Designing an antibody against a WGR domain

The starting design is an antibody Fv whose heavy chain (HC) and light chain (LC) sit across the strands and helices of a WGR domain-containing protein from Epsilonproteobacteria.

Starting design: VH: EVQLVQSGAEVKKPGSSVKVSCKASGYPFTVDDMHWVRQAPGQSLEWIGYIDPEEKETDYNQKFKNRATLTVDNPTNTAYMELSSLRSEDTAFYYCVNDDGFIEYWGQGTLVTVSS VL: DIQLTQSPSTLSASVGDRVTITCRASESVRDNYINYLTWFQQKPGKAPKLLMYAGSRLASGVPSRFSGSGSGTEFTLTISSLQPDDFATYYCQQDLDDPISFGQGTKVEVK

Target: MQFHQRMQRATKENNIRYYEIEISKNLFGDYFIERTYGSIKYKSFTGKRVNYFSSKDEALLFFEKIVKLKEKRGYKIHLD

Structure prediction before any mutation:
Amino acid sequence: MQFHQRMQRATKENNIRYYEIEISKNLFGDYFIERTYGSIKYKSFTGKRVNYFSSKDEALLFFEKIVKLKEKRGYKIHLD
Amino acid sequence: EVQLVQSGAEVKKPGSSVKVSCKASGYPFTVDDMHWVRQAPGQSLEWIGYIDPEEKETDYNQKFKNRATLTVDNPTNTAYMELSSLRSEDTAFYYCVNDDGFIEYWGQGTLVTVSS
Amino acid sequence: DIQLTQSPSTLSASVGDRVTITCRASESVRDNYINYLTWFQQKPGKAPKLLMYAGSRLASGVPSRFSGSGSGTEFTLTISSLQPDDFATYYCQQDLDDPISFGQGTKVEVK
């Protein structure tokens, strides 16, 4: 099962920054988190980072920790 | 692999300033916060603050708020920590630390010695 | 601000000993089901190395002789059979609330 969360934050100069976090499982059974961030002003993301985990529980814990971190930085969960 | 390479040791006089650099590689520099932590010889670790390289937002441990300045140069993937009005008790190893969800990847440390 | 207090400050032990280090937080570092408590290992002249996170989860590459337990305000790091590589200083750290804070450290040294 995959988990996905989009978070957004208004910044200066009428910009909205987004941060997307997704847990996926590859064909070899490894769990990984893909984090993508950018601005809604542009078609493509600014950057992306991937972290790998040996278990779903470890990936879920990391996912929740990142969401908490981004909330501390002013991001809010976004529902489209 | 994430690498954080810091500038070399510095010897400073009281009242002066120091600027330590930290060059990052192995990850997209602007995606995660950069923290600065110091450790006086034989003592515990002390958090100085963080910078978000994308938004240039900073926050500081209140102890350092009026003396520490965190900056970045995104084209060179480099973070800087400047500490002003140095005192002998500022003698410490200064570390940059990449926060990828944890305070995980540390630079090698920069010894700053403050003595007359 | 959340303060972390470790005990003991220094511990003398021999290879093969079971070693237990505690970390007590002035306020709970638990939010929802997650404990925001990390353990680092530091050897002389080196930066700290991530050892455990979330109070009980081993970091990648950390031997299974390390284990963690506890929740909220009280946490324990255990080394089940001390090895020569384990003589080091251990720090707990919280990142639930800013400022991020560290325990004062526990030095594990040769008896």
């Amino acid at each position: 099962m995959q988990f996905h969360q989009r978070m957004q934050r208004a910044t200066k100069e009428n910009n909205i920054r987004y941060y997307e976090i997704e847990i996926s499982k590859n064909l070899f059974g490894d769990y990984f988190i893909e984090r993508t961030y950018g601005s809604i002003k542009y078609k493509s993301f600014t950057g992306k980072r991937v972290n790998y985990f040996s278990s779903k529980d470890e990936a879920l814990l990391f996912f929740e920790k990142i969401v908490k971190l981004k909330e501390k930085r002013g991001y809010k969960i976004h529902l489209d | 692999e994430v690498q954080l390479v810091q500038s070399g040791a510095e010897v400073k006089k009281p009242g002066s300033s120091v600027k330590v650099s930290c060059k990052a590689s192995g990850y997209p520099f602007t995606v995660d916060d950069m923290h600065w932590v110091r450790q006086a010889p034989g003592q515990s670790l002390e958090w100085i603050g963080y910078i978000d390289p994308e938004e240039k937002e900073t926050d500081y441990n209140q102890k350092f708020k009026n003396r520490a300045t965190l900056t970045v140069d995104n084209p060179t993937n480099t973070a800087y920590m400047e500490l002003s009005s140095l005192r002998s008790e500022d003698t410490a190893f200064y570390y940059c630390v990449n926060d990828d969800g944890f305070i995980e990847y540390w630079g090698q440390g920069t010894l700053v010695t403050v003595s007359s | 601000d959340i303060q972390l207090t470790q005990s003991p400050s220094t511990l003398s032990a021999s290879v093969g000993d079971r070693v237990t280090i505690t970390c007590r937080a002035s306020e709970s570092v638990r939010d929802n089901y997650i404990n925001y408590l990390t353990w680092f290992q530091q050897k002389p002249g080196k930066a700290p190395k991530l050892l455990m996170y979330a109070g009980s989860r081993l970091a990648s590459g950390v031997p299974s002789r390390f284990s963690g337990s506890g929740s909220g305000t009280e946490f324990t790091l255990t080394i089940s059979s001390l090895q020569p590589d384990d003589f080091a200083t251990y720090y707990c750290q919280q990142d639930l609330d800013d400022p991020i804070s560290f325990g004062q450290g526990t030095k594990v040294e040769v008896k």

The HC loops meet a basic surface that includes target R9, R17, R35, R49 and R73, along with Y37. The LC lies along the target's helical face, from L61 to R73. Antibody residues always carry HC or LC, all others belong to the target, and numbering is sequential along each chain. All structures and effects here are predictions from a model, untested by experiment.

1. What do HC E54->L and HC G101->V do together? The glutamate forms a salt bridge with R17, and the glycine's backbone hydrogen-bonds to K65. The pair is predicted to be advantageous, and this mutant becomes the current lead. HC L54 rests against R17, Y37 and T46, while HC V101 keeps the backbone bond and nestles against F62, K65 and I66. HC D100 also gains salt bridges to R35 and R49. Added nonpolar contact probably helps, though neither mutation is tested alone.

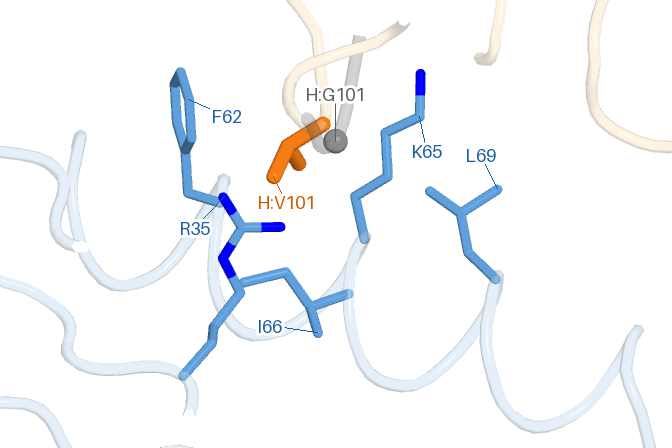
HC G101->V, with the old residue in gray, the new in orange, and target R35, F62, K65, I66 and L69 in blue. The close-ups each come from a single predicted structure, whose polar contacts are dashed; a bond that most other predictions lack is treated as absent in the text.

2. How does HC L54->K fare alongside LC D95->S? The leucine touches R17, Y37 and T46; the aspartate pairs with K65 and makes a backbone hydrogen bond to K72. The modelled interaction gets far weaker, and the antibody cannot be placed reliably. A lysine near R17 and a lost acid near K65 could each suit this positive surface poorly.

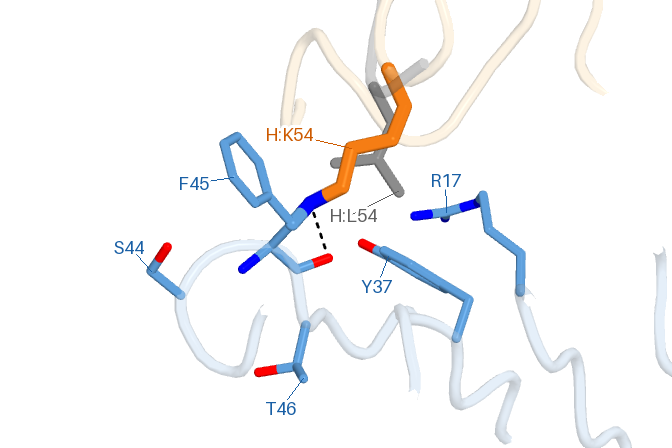
HC L54->K with target R17, Y37 and T46.

3. What happens with LC Y36->R, where the tyrosine lies against K65 and K68? The mutation is predicted to be severely damaging. No dependable binding arrangement emerges, plausibly because a ring that supports the lysines' carbon chains gives way to a charge that repels them.

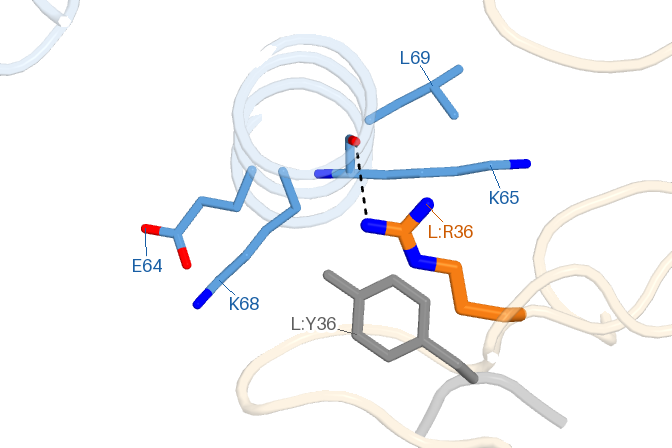
LC Y36->R with target E64, K65, K68 and L69.

4. LC A54 only grazes L61, so what does LC A54->P do? It makes the modelled interaction much weaker and leaves the antibody's position uncertain. So slight a contact does not explain this; proline may distort the backbone of CDR-L2.

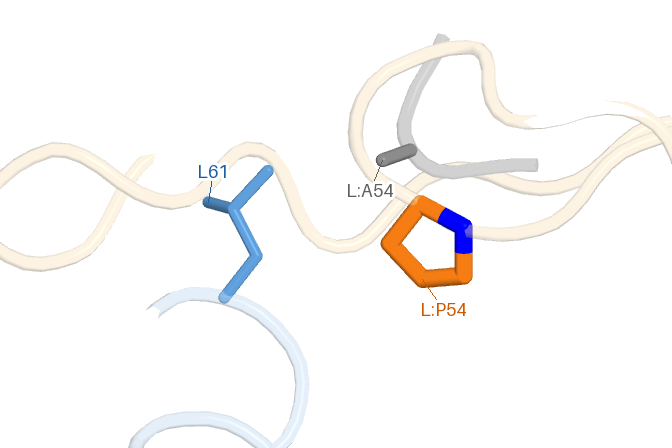
LC A54->P with target L61.

5. What comes of HC D32->Y with HC I103->V? The aspartate makes a salt bridge to R35, and the isoleucine touches F62. The combination is predicted to be damaging. HC Y32 lies against R35 and R49 and hydrogen-bonds to them, but HC V103 has no lasting contact, and some packing on T11, R17 and R49 disappears elsewhere. The lost charge, the shorter side chain or both may be responsible.

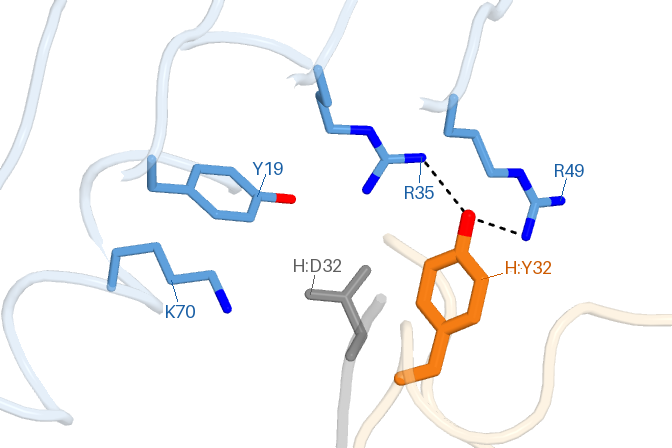
HC D32->Y with target Y19, R35, R49 and K70.

6. What if HC E55->Q, HC D100->S and LC D95->P come together? HC E55 pairs with R17 and touches T11, HC D100 engages R35, R49 and N51, and LC D95 holds K65 and K72. The modelled interaction becomes far weaker, with no trustworthy structure. Stripping acids from their basic partners is a likely cause, though the individual costs cannot be separated.

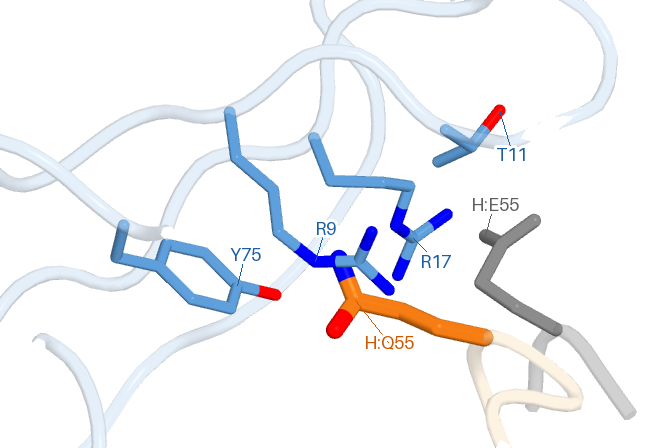
HC E55->Q, superimposed on the current lead's pose, with target R9, T11, R17 and Y75.

7. How do HC P28->T, LC A54->I and LC L96->D affect the current lead? The proline touches R49, the alanine brushes L61, and the leucine makes a backbone hydrogen bond to K72. This set is predicted to be highly damaging. The complex is too uncertain to show why, although altered loop shapes are a possibility.

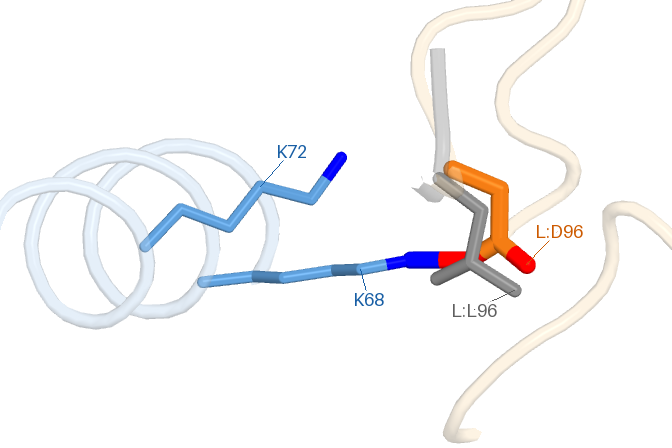
LC L96->D with target K68 and K72.

8. What follows from HC D99->L, LC Y33->I and LC R57->W? HC D99 has no consistent partner, LC Y33 touches L61 and E64, and LC R57 pairs with E58 while resting on L61. The modelled interaction gets stronger, and all three mutations are carried forward. LC W57 spreads over D57, E58 and L61, LC I33 retains the tyrosine's partners, and HC L99 still makes no regular contact. The broad ring may cover the helix better, but the credit belongs to the set.

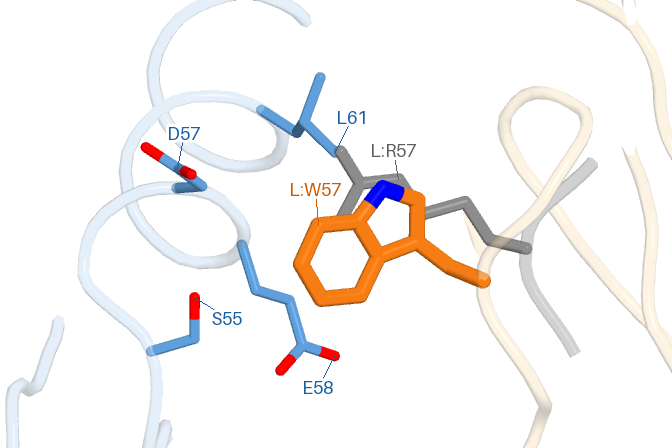
LC R57->W with target S55, D57, E58 and L61.

9. What is the effect of LC Y53->N in the framework? The tyrosine hydrogen-bonds to E58 and leans on E58 and F62. A much weaker modelled interaction results. LC N53 loses steady contact, HC I103 leaves F62, and LC W57 leaves D57. Asparagine seems too short to replace a ring that also supports its neighbours.

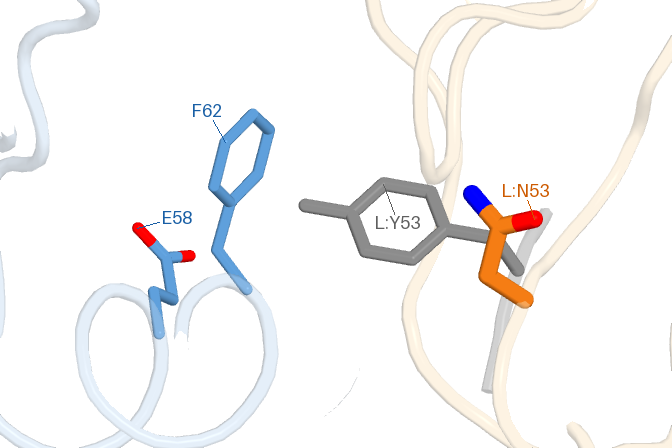
LC Y53->N with target E58 and F62.

10. HC V31 sits against Y37; what does HC V31->I change? The mutation is predicted to be advantageous and joins the current lead. HC I31 touches both Y37 and R49, with backbone hydrogen bonds to Y37 and K70. Nearby, HC T30 gains a hydrogen bond to Y37 and HC D32 a salt bridge to R35. The extra carbon probably seats CDR-H1 more snugly on the strands.

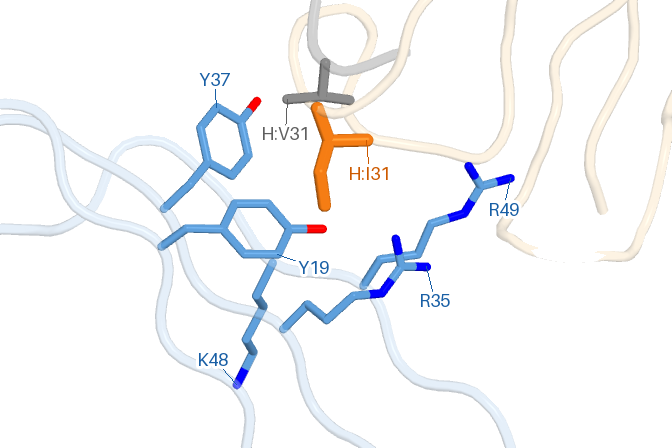
HC V31->I with target Y19, R35, Y37 and R49.

11. What does HC D100->G do? This CDR-H3 aspartate forms salt bridges with R35 and R49 and a hydrogen bond with N51. The modelled interaction gets weaker. HC G100 merely skims K65 and L69, suggesting that the acid's pairing with the arginines matters.

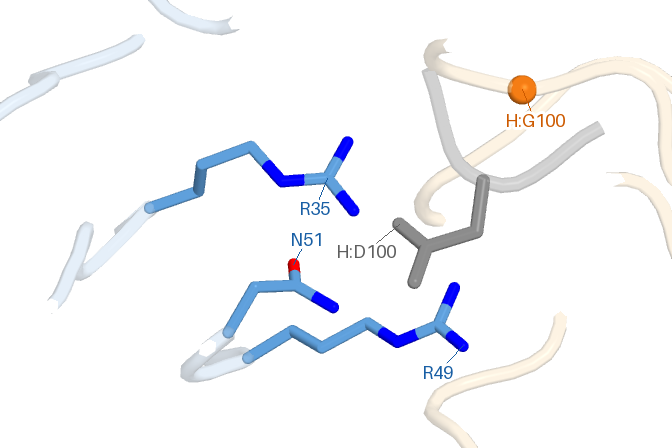
HC D100->G with target R35, R49 and N51.

12. How does a mutant with HC D33->H, LC A54->V and LC D97->N compare? HC D33 pairs with R73, while LC A54 and LC D97 lightly touch L61 and K72, respectively. Together the mutations are predicted to be very damaging. HC H33 meets R73 through packing and a hydrogen bond, and the new LC residues stay marginal. HC D32 and HC D100 lose salt bridges to R49. Lost charge pairing there and at R73 may outweigh new bridges to K70 and K72.

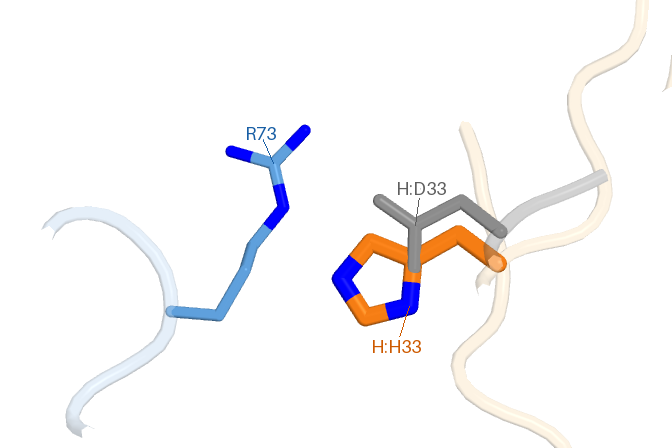
HC D33->H with target R73.

13. What about LC D97->G, at a position that just reaches K72? The modelled interaction weakens. The glycine has no persistent contact, while HC D32 gains a salt bridge to K70. These contacts explain little; a looser CDR-L3 or less negative charge could be the cause.

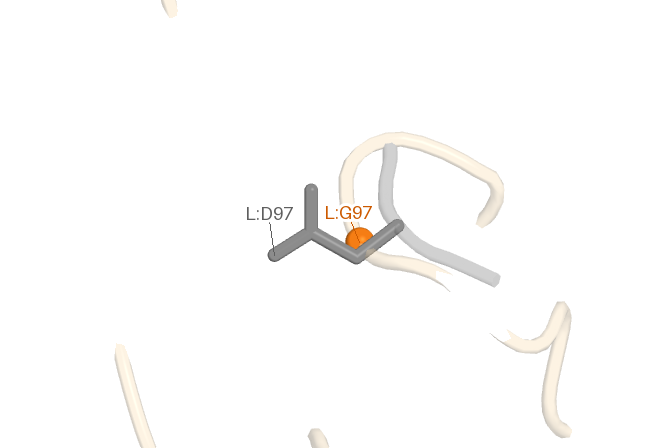
LC D97->G, with no target residue near enough to draw.

14. HC N98 hydrogen-bonds to R49, so how does HC N98->W fare? It is predicted to be advantageous, and the mutant takes over as the current lead. HC W98 lies against R49, which HC Y27 and HC P28 no longer touch. HC I31 reaches Y19 but loses its bond to K70, which now pairs with HC D32. A large aromatic face likely suits the long, flat-ended arginine.

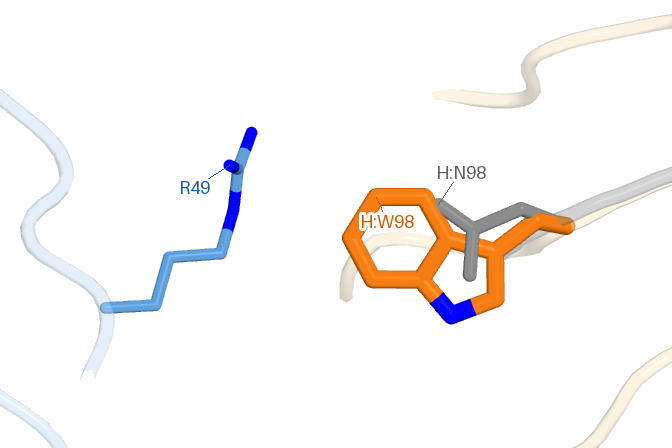
HC N98->W with target R49.

15. What do LC I33->D and LC D95->E bring? The isoleucine touches L61 and E64, and the aspartate pairs with K65. They are predicted to be tolerated, with essentially no change, so the current lead stays. LC E95 preserves the salt bridge, LC D33 loses steady contact, and LC Y53 and LC A54 pick up L61. Gains and losses may roughly cancel.

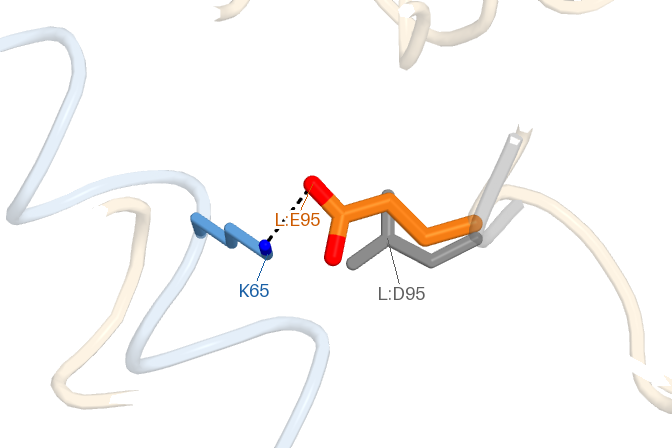
LC D95->E with target K65.

The best design overall is mutant 14, carrying HC V31->I, HC E54->L, HC N98->W, HC D99->L, HC G101->V, LC Y33->I and LC R57->W. Its modelled interaction is far stronger than the starting design's, and its interface is predicted with confidence.

Final design: VH: EVQLVQSGAEVKKPGSSVKVSCKASGYPFTIDDMHWVRQAPGQSLEWIGYIDPLEKETDYNQKFKNRATLTVDNPTNTAYMELSSLRSEDTAFYYCVWLDVFIEYWGQGTLVTVSS VL: DIQLTQSPSTLSASVGDRVTITCRASESVRDNIINYLTWFQQKPGKAPKLLMYAGSWLASGVPSRFSGSGSGTEFTLTISSLQPDDFATYYCQQDLDDPISFGQGTKVEVK

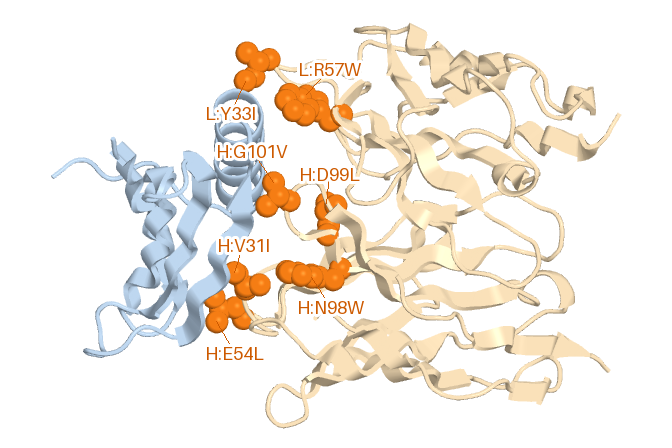
The whole final complex, with the target in pale blue, the antibody in pale orange, and side chains that differ from the start as orange spheres.

Against this target, the predictions favor acids facing the basic residues: HC D100 at R35 and R49, HC D32 at R35 and K70, HC D33 at R73, HC E55 at R17, and either aspartate or glutamate at LC 95 for K65. Of these, only HC D100 is tested alone.

Around those charges, they favor aliphatic side chains, with HC I31 and HC L54 on Y37 and HC V101 against F62 and I66. Aromatic rings suit HC 98 beside R49, LC 36 across K65 and K68, and LC 53 and LC 57 near E58. The support for HC L54, HC V101 and LC W57 comes from combined mutations.

The predictions argue against adding positive charge near the target's lysines and arginines, removing paired acids, shrinking LC Y53, and placing proline at LC 54 or glycine at LC 97.